Target, a DUF4404 family protein from Chloroflexota: MADYKTLLQQLEGDLSKLAAASLDEDSRELVEGMREDIQDVLSSEAVPGFFSQRLSFFAMEFEADHPQLTALANQVINALSNMGI

Starting nanobody, numbered sequentially along the chain: EVQLVESGGGLVQPGGSLRLSCTASGMTYEIVIMGWYRQAPGNQRELAATIDIYGRKKYADSVKGRFTISRDKNTVYLQMNSLKPEDTAVYYCHLETLDDGFDPLDYWGQGTQVTVSS

Backbone model:
């Protein structure tokens, strides 16, 4: 429980910094969409069944440009998997 | 079982417009990408337009500015304006989901013919 929330808070923070940077339109849409999904999970304290798939899609799209973000996203996926999600 | 129901193809004169639609049903997993690929006789199937789960759109260079993709839940639309004879092809609806192991699962429609001819 606490591990995935801590990781999500870290990911949201890193995405917030990235959103403040100069991004192309495609990257901005992906970053803002993931931030909204994270904020929904954190505020509801419930993880929708589709969330791990969205994290995996996000990680694949950012792997080349932002390896630290993809590593953090994969850590969240692993934490959720250990919880049976 | 996943089903893709396509519509909107047909015969149109150069400069005309068509709107394709495709409705998906029966998915176990959330759709991460929907879109349209096309194949003219003698050619490889090529991307025409896609839209992903976050609304990001991609277009082939040959259709940019003339085609517009949009999505409403499980239905994807392709508005095709200023059609040219070169746009003549079978247009295939495509969707991608990620399974429990995050492996892509791809589904294809039967295809709808678009013919642009004088």
């Amino acid at each position: 429980m606490a591990d995935y929330k801590t990781l999500l808070q870290q990911l949201e923070g890193d995405l917030s910094k990235l959103a403040a940077a100069s991004l192309d339109e495609d990257s901005r849409e992906l970053v803002e969409g993931m931030r909204e999904d994270i904020q929904d999970v954190l505020s509801s304290e419930a993880v929708p069944g589709f969330f791990s798939q969205r994290l995996s899609f996000f990680a694949m799209e950012f792997e080349a440009d932002h390896p630290q973000l993809t590593a953090l996203a994969n850590q969240v996926i692993n934490a959720l998997s250990n919880m049976g999600i | 079982e996943v089903q893709l129901v396509e519509s909107g193809g047909g015969l149109v004169q150069p400069g005309g417009s068509l709107r394709l639609s495709c409705t998906a049903s029966g998915m176990t997993y959330e759709i991460v990408i929907m879109g349209w690929y096309r194949q003219a006789p003698g050619n490889q199937r090529e991307l025409a337009a896609t839209i992903d789960i976050y609304g990001r759109k991609k277009y082939a260079d040959s259709v940019k500015g003339r085609f517009t993709i949009s999505r409403d839940k499980n239905t994807v639309y392709l508005q095709m304006n200023s059609l040219k004879p070169e746009d003549t092809a079978v247009y295939y609806c495509h969707l991608e989901t990620l399974d429990d192991g995050f492996d892509p699962l791809d589904y294809w429609g039967q295809g709808t013919q678009v013919t642009v001819s004088s």

The site lay on the target's helices, where Leu30, Met34, Phe50, Phe57 and Met60 offered nonpolar surface among charged residues such as Asp37, Arg54 and Glu61. All three binder CDRs met at target Phe57. The complexes were modelled, so every structure and binding outcome here is computed rather than measured.

## Step 1: positions 33 and 56

Binder isoleucine 33, against target Phe57, went to leucine. Arginine 56, which lay along target Asp26, Glu29 and Leu30 and salt-bridged Glu61, went to serine. Predicted binding rose sharply, making this the baseline.

Leu33 kept the Phe57 contact. Ser56 hydrogen-bonded to the target's Asp26 backbone and, through its own backbone, to Glu29, while binder Lys58 took over the salt bridge. A smaller residue may have let CDR2 settle closer, though neither mutation was tested alone.

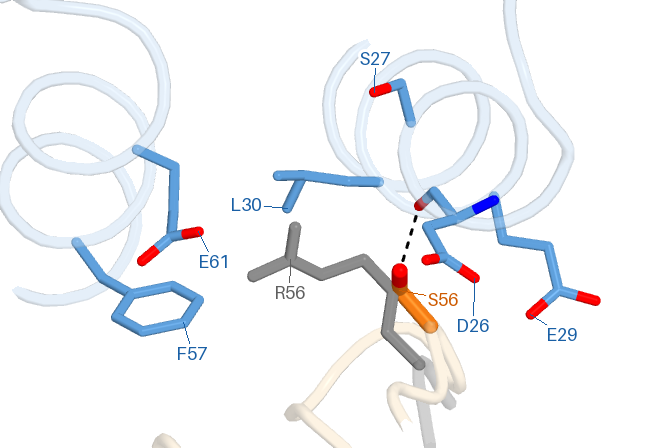
Arginine 56 (gray) to serine (orange), with target residues including Asp26, Glu29 and Glu61 in blue. In every panel, a dashed line is a polar contact in that particular model; the text goes by what most predictions agree on, which may be fewer bonds.

## Step 2: positions 54 and 98

Binder tyrosine 54 went to methionine and leucine 98 to tyrosine. The tyrosine had covered target Leu30, Gly33 and Met34 and hydrogen-bonded to Asp37; the leucine had touched Gln53, Ser56, Phe57 and Met60. In the model, the pair strongly disfavored binding.

No reliable pose emerged. Methionine lacks the ring and hydroxyl, and the new tyrosine may have crowded its site.

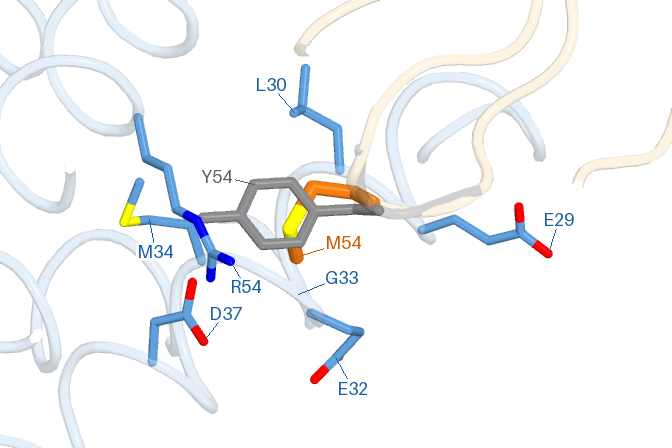
Tyrosine 54 to methionine, overlaid on the earlier pose near target Gly33, Met34 and Asp37.

## Step 3: positions 53 and 98

Binder isoleucine 53, against target Arg54, became glutamine, and leucine 98, on the Phe57 and Met60 patch, became histidine. The variant was predicted to bind much worse.

It could not be placed confidently. Both mutations put polar groups where hydrocarbon had packed, plausibly making burial costlier.

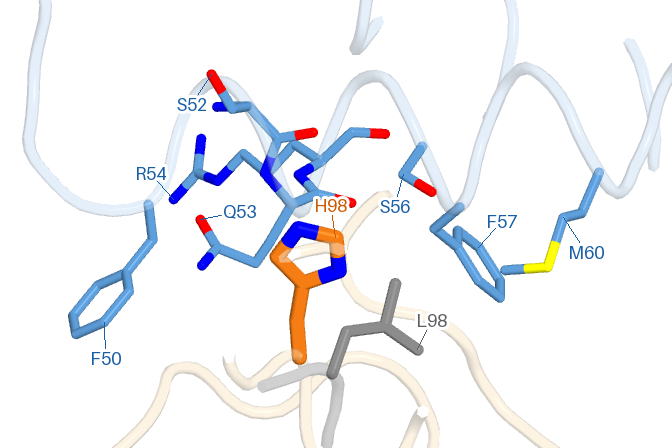
Leucine 98 to histidine, overlaid on the earlier pose near target Gln53, Phe57 and Met60.

## Step 4: position 54

Binder tyrosine 54, the partner of target Asp37, was mutated alone to proline. This yielded a far looser binder by prediction.

The nanobody adopted a different pose, with Pro54 only grazing target Ala20. Proline removes the aromatic face and hydroxyl and constrains the backbone, any of which could have dislodged CDR2.

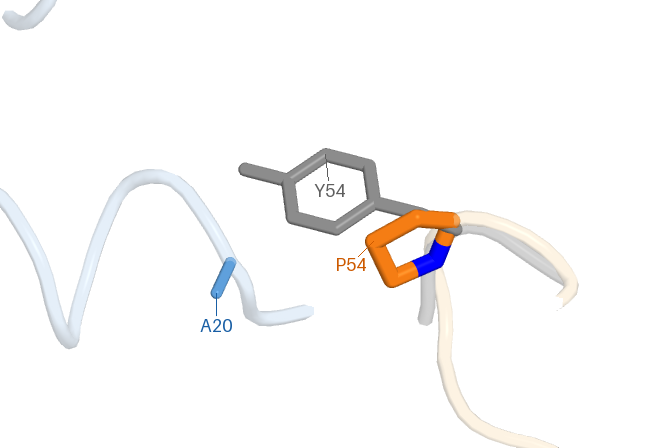
Tyrosine 54 to proline near target Ala20, with the old binder overlaid on the new pose.

## Step 5: positions 54 and 102

Binder tyrosine 54 left its place over target Gly33 to serine, and phenylalanine 102, which touched target Ser52, Gln53, Ser56 and Ile77, went to leucine. The computed result was a much poorer binder than the baseline.

The pose was uncertain. Serine keeps a hydroxyl but is probably too short to reach Asp37 or cover the helix; the leucine's share could not be separated.

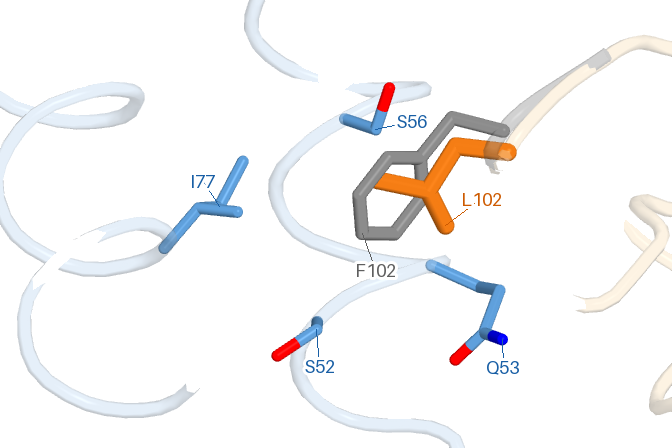
Phenylalanine 102 to leucine, overlaid on the earlier pose near target Ser52, Gln53, Ser56 and Ile77.

## Step 6: positions 56 and 102

Binder serine 56, bonded to target Asp26 and Glu29, became histidine, and phenylalanine 102, reaching target Ile77, again became leucine. The variant was expected to perform worse than the baseline.

His56 held Asp26 but lost the Glu29 bond. Leu102 fell short of Ile77, and binder Leu98 slipped off target Ser56 and Phe57. Small losses in both loops may have added up.

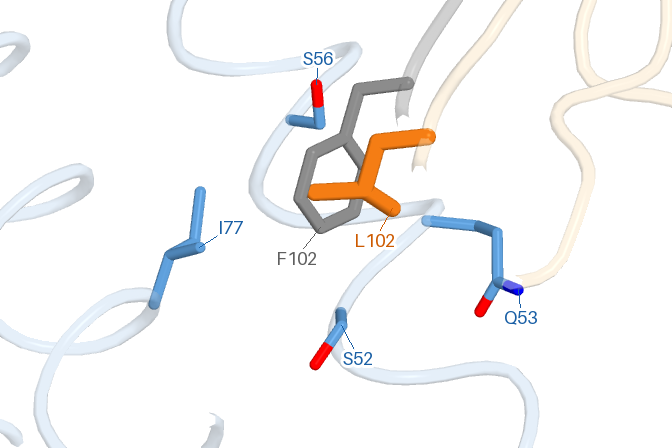
Phenylalanine 102 to leucine beside target Ser52, Gln53, Ser56 and Ile77.

## Step 7: positions 52 and 58

Binder aspartate 52, against target Phe57, went to glutamine, and lysine 58, paired with target Glu61, went to serine. Predicted binding dropped steeply.

There was no dependable pose. Serine cannot form the salt bridge, and the longer glutamine may have fitted poorly beside Phe57.

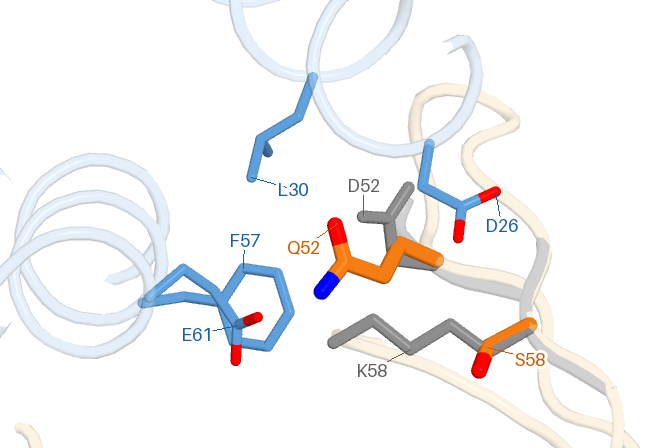
Aspartate 52 to glutamine and lysine 58 to serine, overlaid on the earlier pose near target Phe57 and Glu61.

## Step 8: position 100

Binder aspartate 100, which merely brushed target Gln53, was mutated to glutamine. The change was computed to disfavor binding strongly.

Gln100 made no lasting contact. Binder Asp99 lost a backbone hydrogen bond to Gln53 and binder Tyr29 left target Phe50, although Tyr54 gained target Arg54. The contacts hardly explain so large a drop; perhaps the aspartate supported the shape of CDR3.

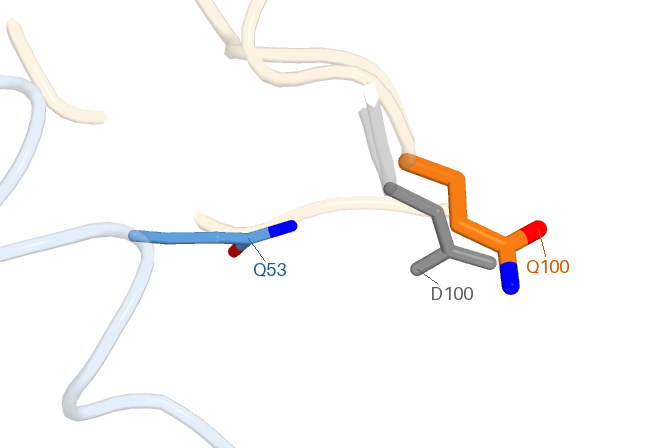
Aspartate 100 to glutamine beside target Gln53.

## Step 9: position 54

Binder tyrosine 54, hydrogen-bonded to target Asp37, became arginine. The modelled variant bound far worse.

No convincing pose was found. Arginine could in principle pair with Asp37, but charge evidently did not replace a flat ring lying over Gly33, whose lack of a side chain leaves room for one.

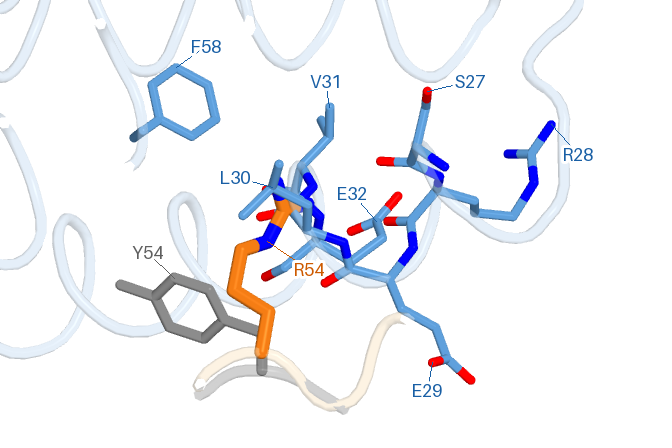
Tyrosine 54 to arginine, overlaid on the earlier pose near target Glu29, Leu30 and Glu32.

## Step 10: positions 96 and 102

Binder glutamate 96, which had no stable target contact, went to phenylalanine, and phenylalanine 102, against target Ser52, Gln53, Ser56 and Ile77, went to leucine. Together they yielded a tighter predicted binder, which became the baseline.

Phe96 packed against target Phe57 and Met60, while Leu102 gave up only Ile77. Binder Tyr54 picked up target Arg54 as Ile53 released it, and binder Tyr29 and Glu30 left target Phe50. Replacing a charge with a ring beside a nonpolar patch is an attractive explanation, but Phe96 was never isolated.

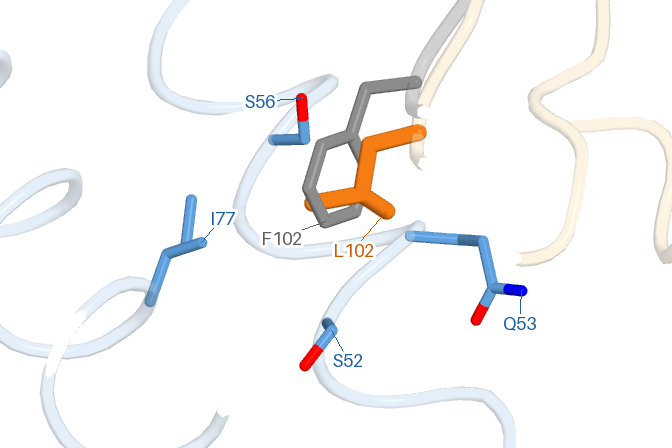
Phenylalanine 102 to leucine, shown with target Ser52, Gln53, Ser56 and Ile77.

## Step 11: positions 55 and 96

Binder glycine 55, just skimming target Glu29, became asparagine, and phenylalanine 96, on target Phe57 and Met60, became tyrosine. The prediction was a worse binder than the baseline.

Both kept their contacts, but binder Ser56 traded its Glu29 hydrogen bond for packing against target Leu30. Losing glycine may have strained the turn, or the added hydroxyl may have suited the nonpolar patch poorly.

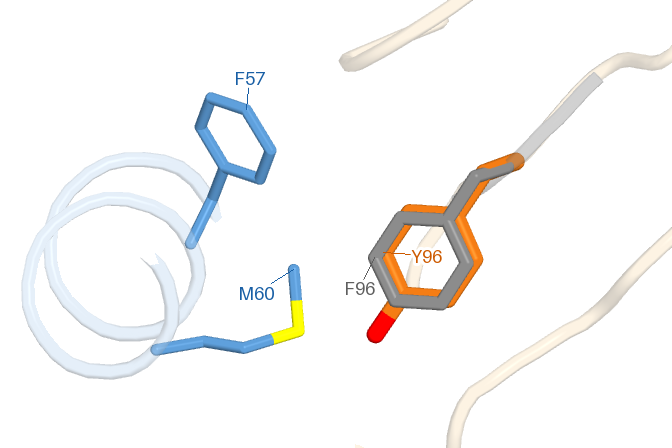
Phenylalanine 96 to tyrosine beside target Phe57 and Met60.

## Step 12: positions 96 and 102

Binder phenylalanine 96, on target Phe57 and Met60, again went to tyrosine, while leucine 102, on target Ser52, Gln53 and Ser56, returned to phenylalanine. The variant performed far below the baseline in the model.

Phe102 regained Ile77, but Tyr96 lost Phe57, and binder Lys58 lost a contact with target Asp26. Two rings in CDR3 may have been difficult to seat together.

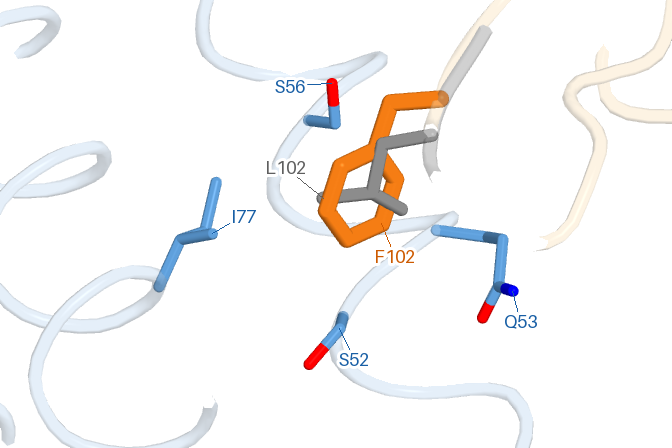
Leucine 102 to phenylalanine beside target Ser52, Gln53, Ser56 and Ile77.

## Step 13: position 32

Binder valine 32, which touched only target Phe57, was mutated to leucine. Predicted binding went up, and the mutation joined the baseline.

Leu32 kept Phe57 and also reached target Gln53 and Arg54, while binder Leu98 shifted from Phe57 to target Ser56 and Met60. The extra carbon probably filled spare space along the helix.

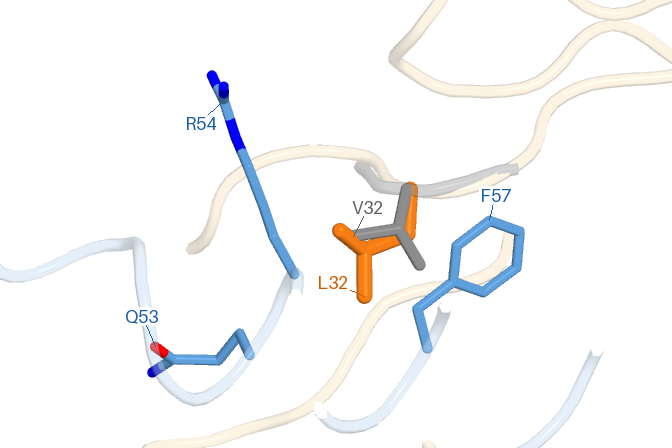
Valine 32 to leucine beside target Gln53, Arg54 and Phe57.

## Step 14: positions 32 and 54

Binder leucine 32, among target Gln53, Arg54 and Phe57, became phenylalanine, and tyrosine 54, spanning target Leu30 to Asp37 and touching Arg54, became methionine. The combination weighed heavily against predicted binding.

The pose was unresolved. Phenylalanine may have been too bulky, but every earlier variant lacking Tyr54 had also fared badly.

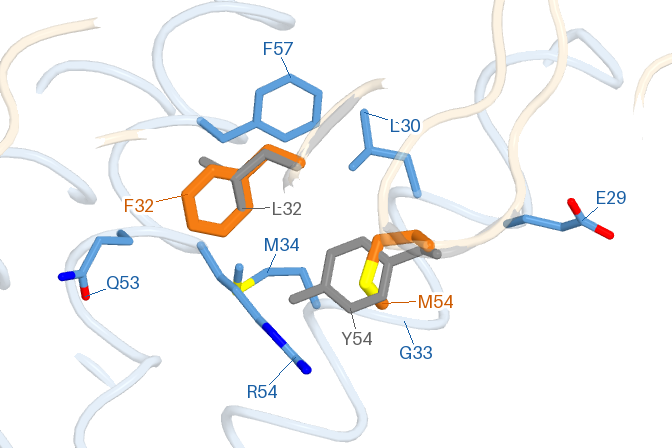
Leucine 32 to phenylalanine and tyrosine 54 to methionine, overlaid on the earlier pose near target Met34, Arg54 and Phe57.

## Step 15: position 56

Binder serine 56, hydrogen-bonded to target Asp26 and Glu29, went to tryptophan. Modelled binding was much weaker.

Trp56 found no consistent partner, and binder Leu32, Phe96 and Leu98 each lost packing. Considering arginine and histidine too, this position seemed to suit a small side chain.

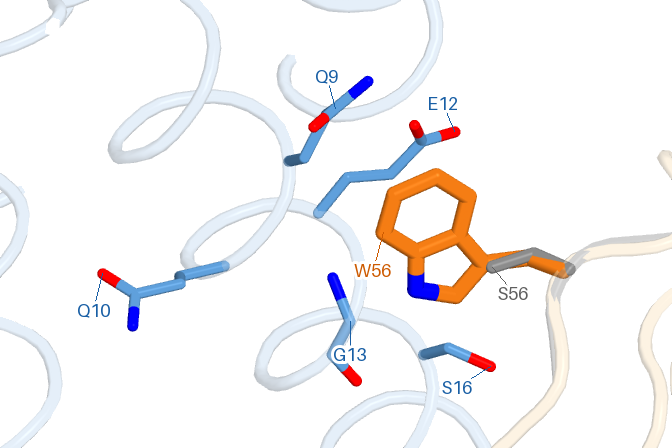
Serine 56 to tryptophan, with the old binder overlaid on the new pose and target Gln9, Glu12 and Ser16 drawn.

## Step 16: positions 30 and 32

Binder glutamate 30, salt-bridged to target Arg54, became aspartate, and leucine 32, against target Gln53, Arg54 and Phe57, became serine. This gave a far looser predicted binder.

The model settled on no trustworthy pose. Aspartate keeps the charge with less reach, and serine removes nonpolar bulk, so either could have loosened CDR1.

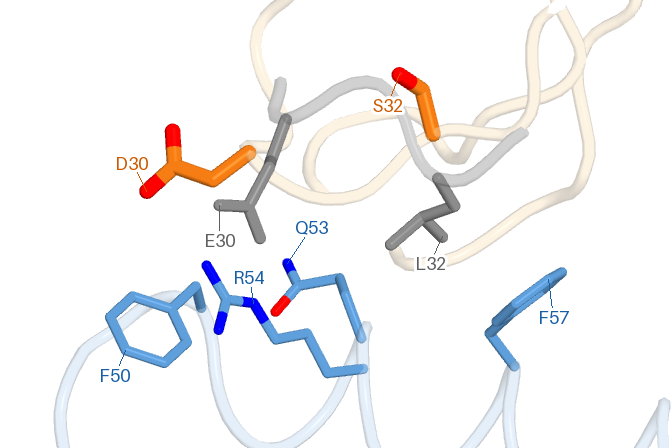
Glutamate 30 to aspartate and leucine 32 to serine, overlaid on the earlier pose near target Gln53, Arg54 and Phe57.

## The resulting design

The best design came from step 13 and carried Leu32, Leu33, Ser56, Phe96 and Leu102. Its interface was modelled confidently, and it was predicted to bind far better than the starting nanobody.

Final sequence: EVQLVESGGGLVQPGGSLRLSCTASGMTYEILLMGWYRQAPGNQRELAATIDIYGSKKYADSVKGRFTISRDKNTVYLQMNSLKPEDTAVYYCHLFTLDDGLDPLDYWGQGTQVTVSS

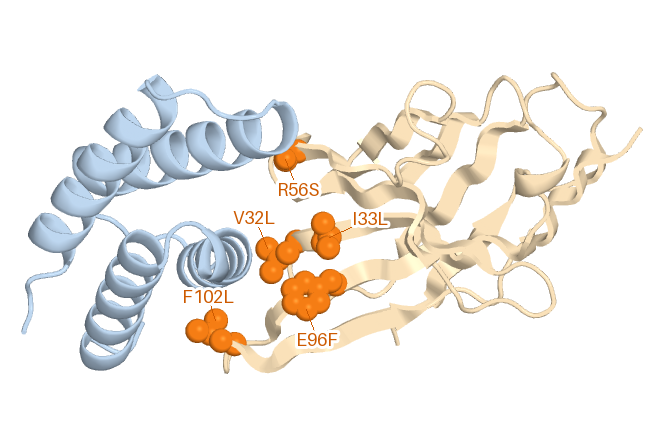
The final complex, with the target pale blue, the binder pale orange and the mutated side chains as orange spheres.

## What the target wants

The predictions favor nonpolar packing around target Phe57, Met60 and Gln53, supplied by binder Leu32, Leu33, Phe96, Leu98 and Leu102, with Asp52 alongside. They favor tyrosine at binder position 54, covering target Leu30, Gly33 and Met34 and bonding to Asp37, and a small serine at 56 against target Asp26 and Glu29. Binder Glu30 and Lys58 complement target Arg54 and Glu61.

They argue against replacing binder Tyr54, adding bulk at 56, or changing the peripheral Asp100 to glutamine. Polar groups at binder positions 32, 96 and 98 and weakened salt bridges also look unfavorable, though that evidence came from paired mutations.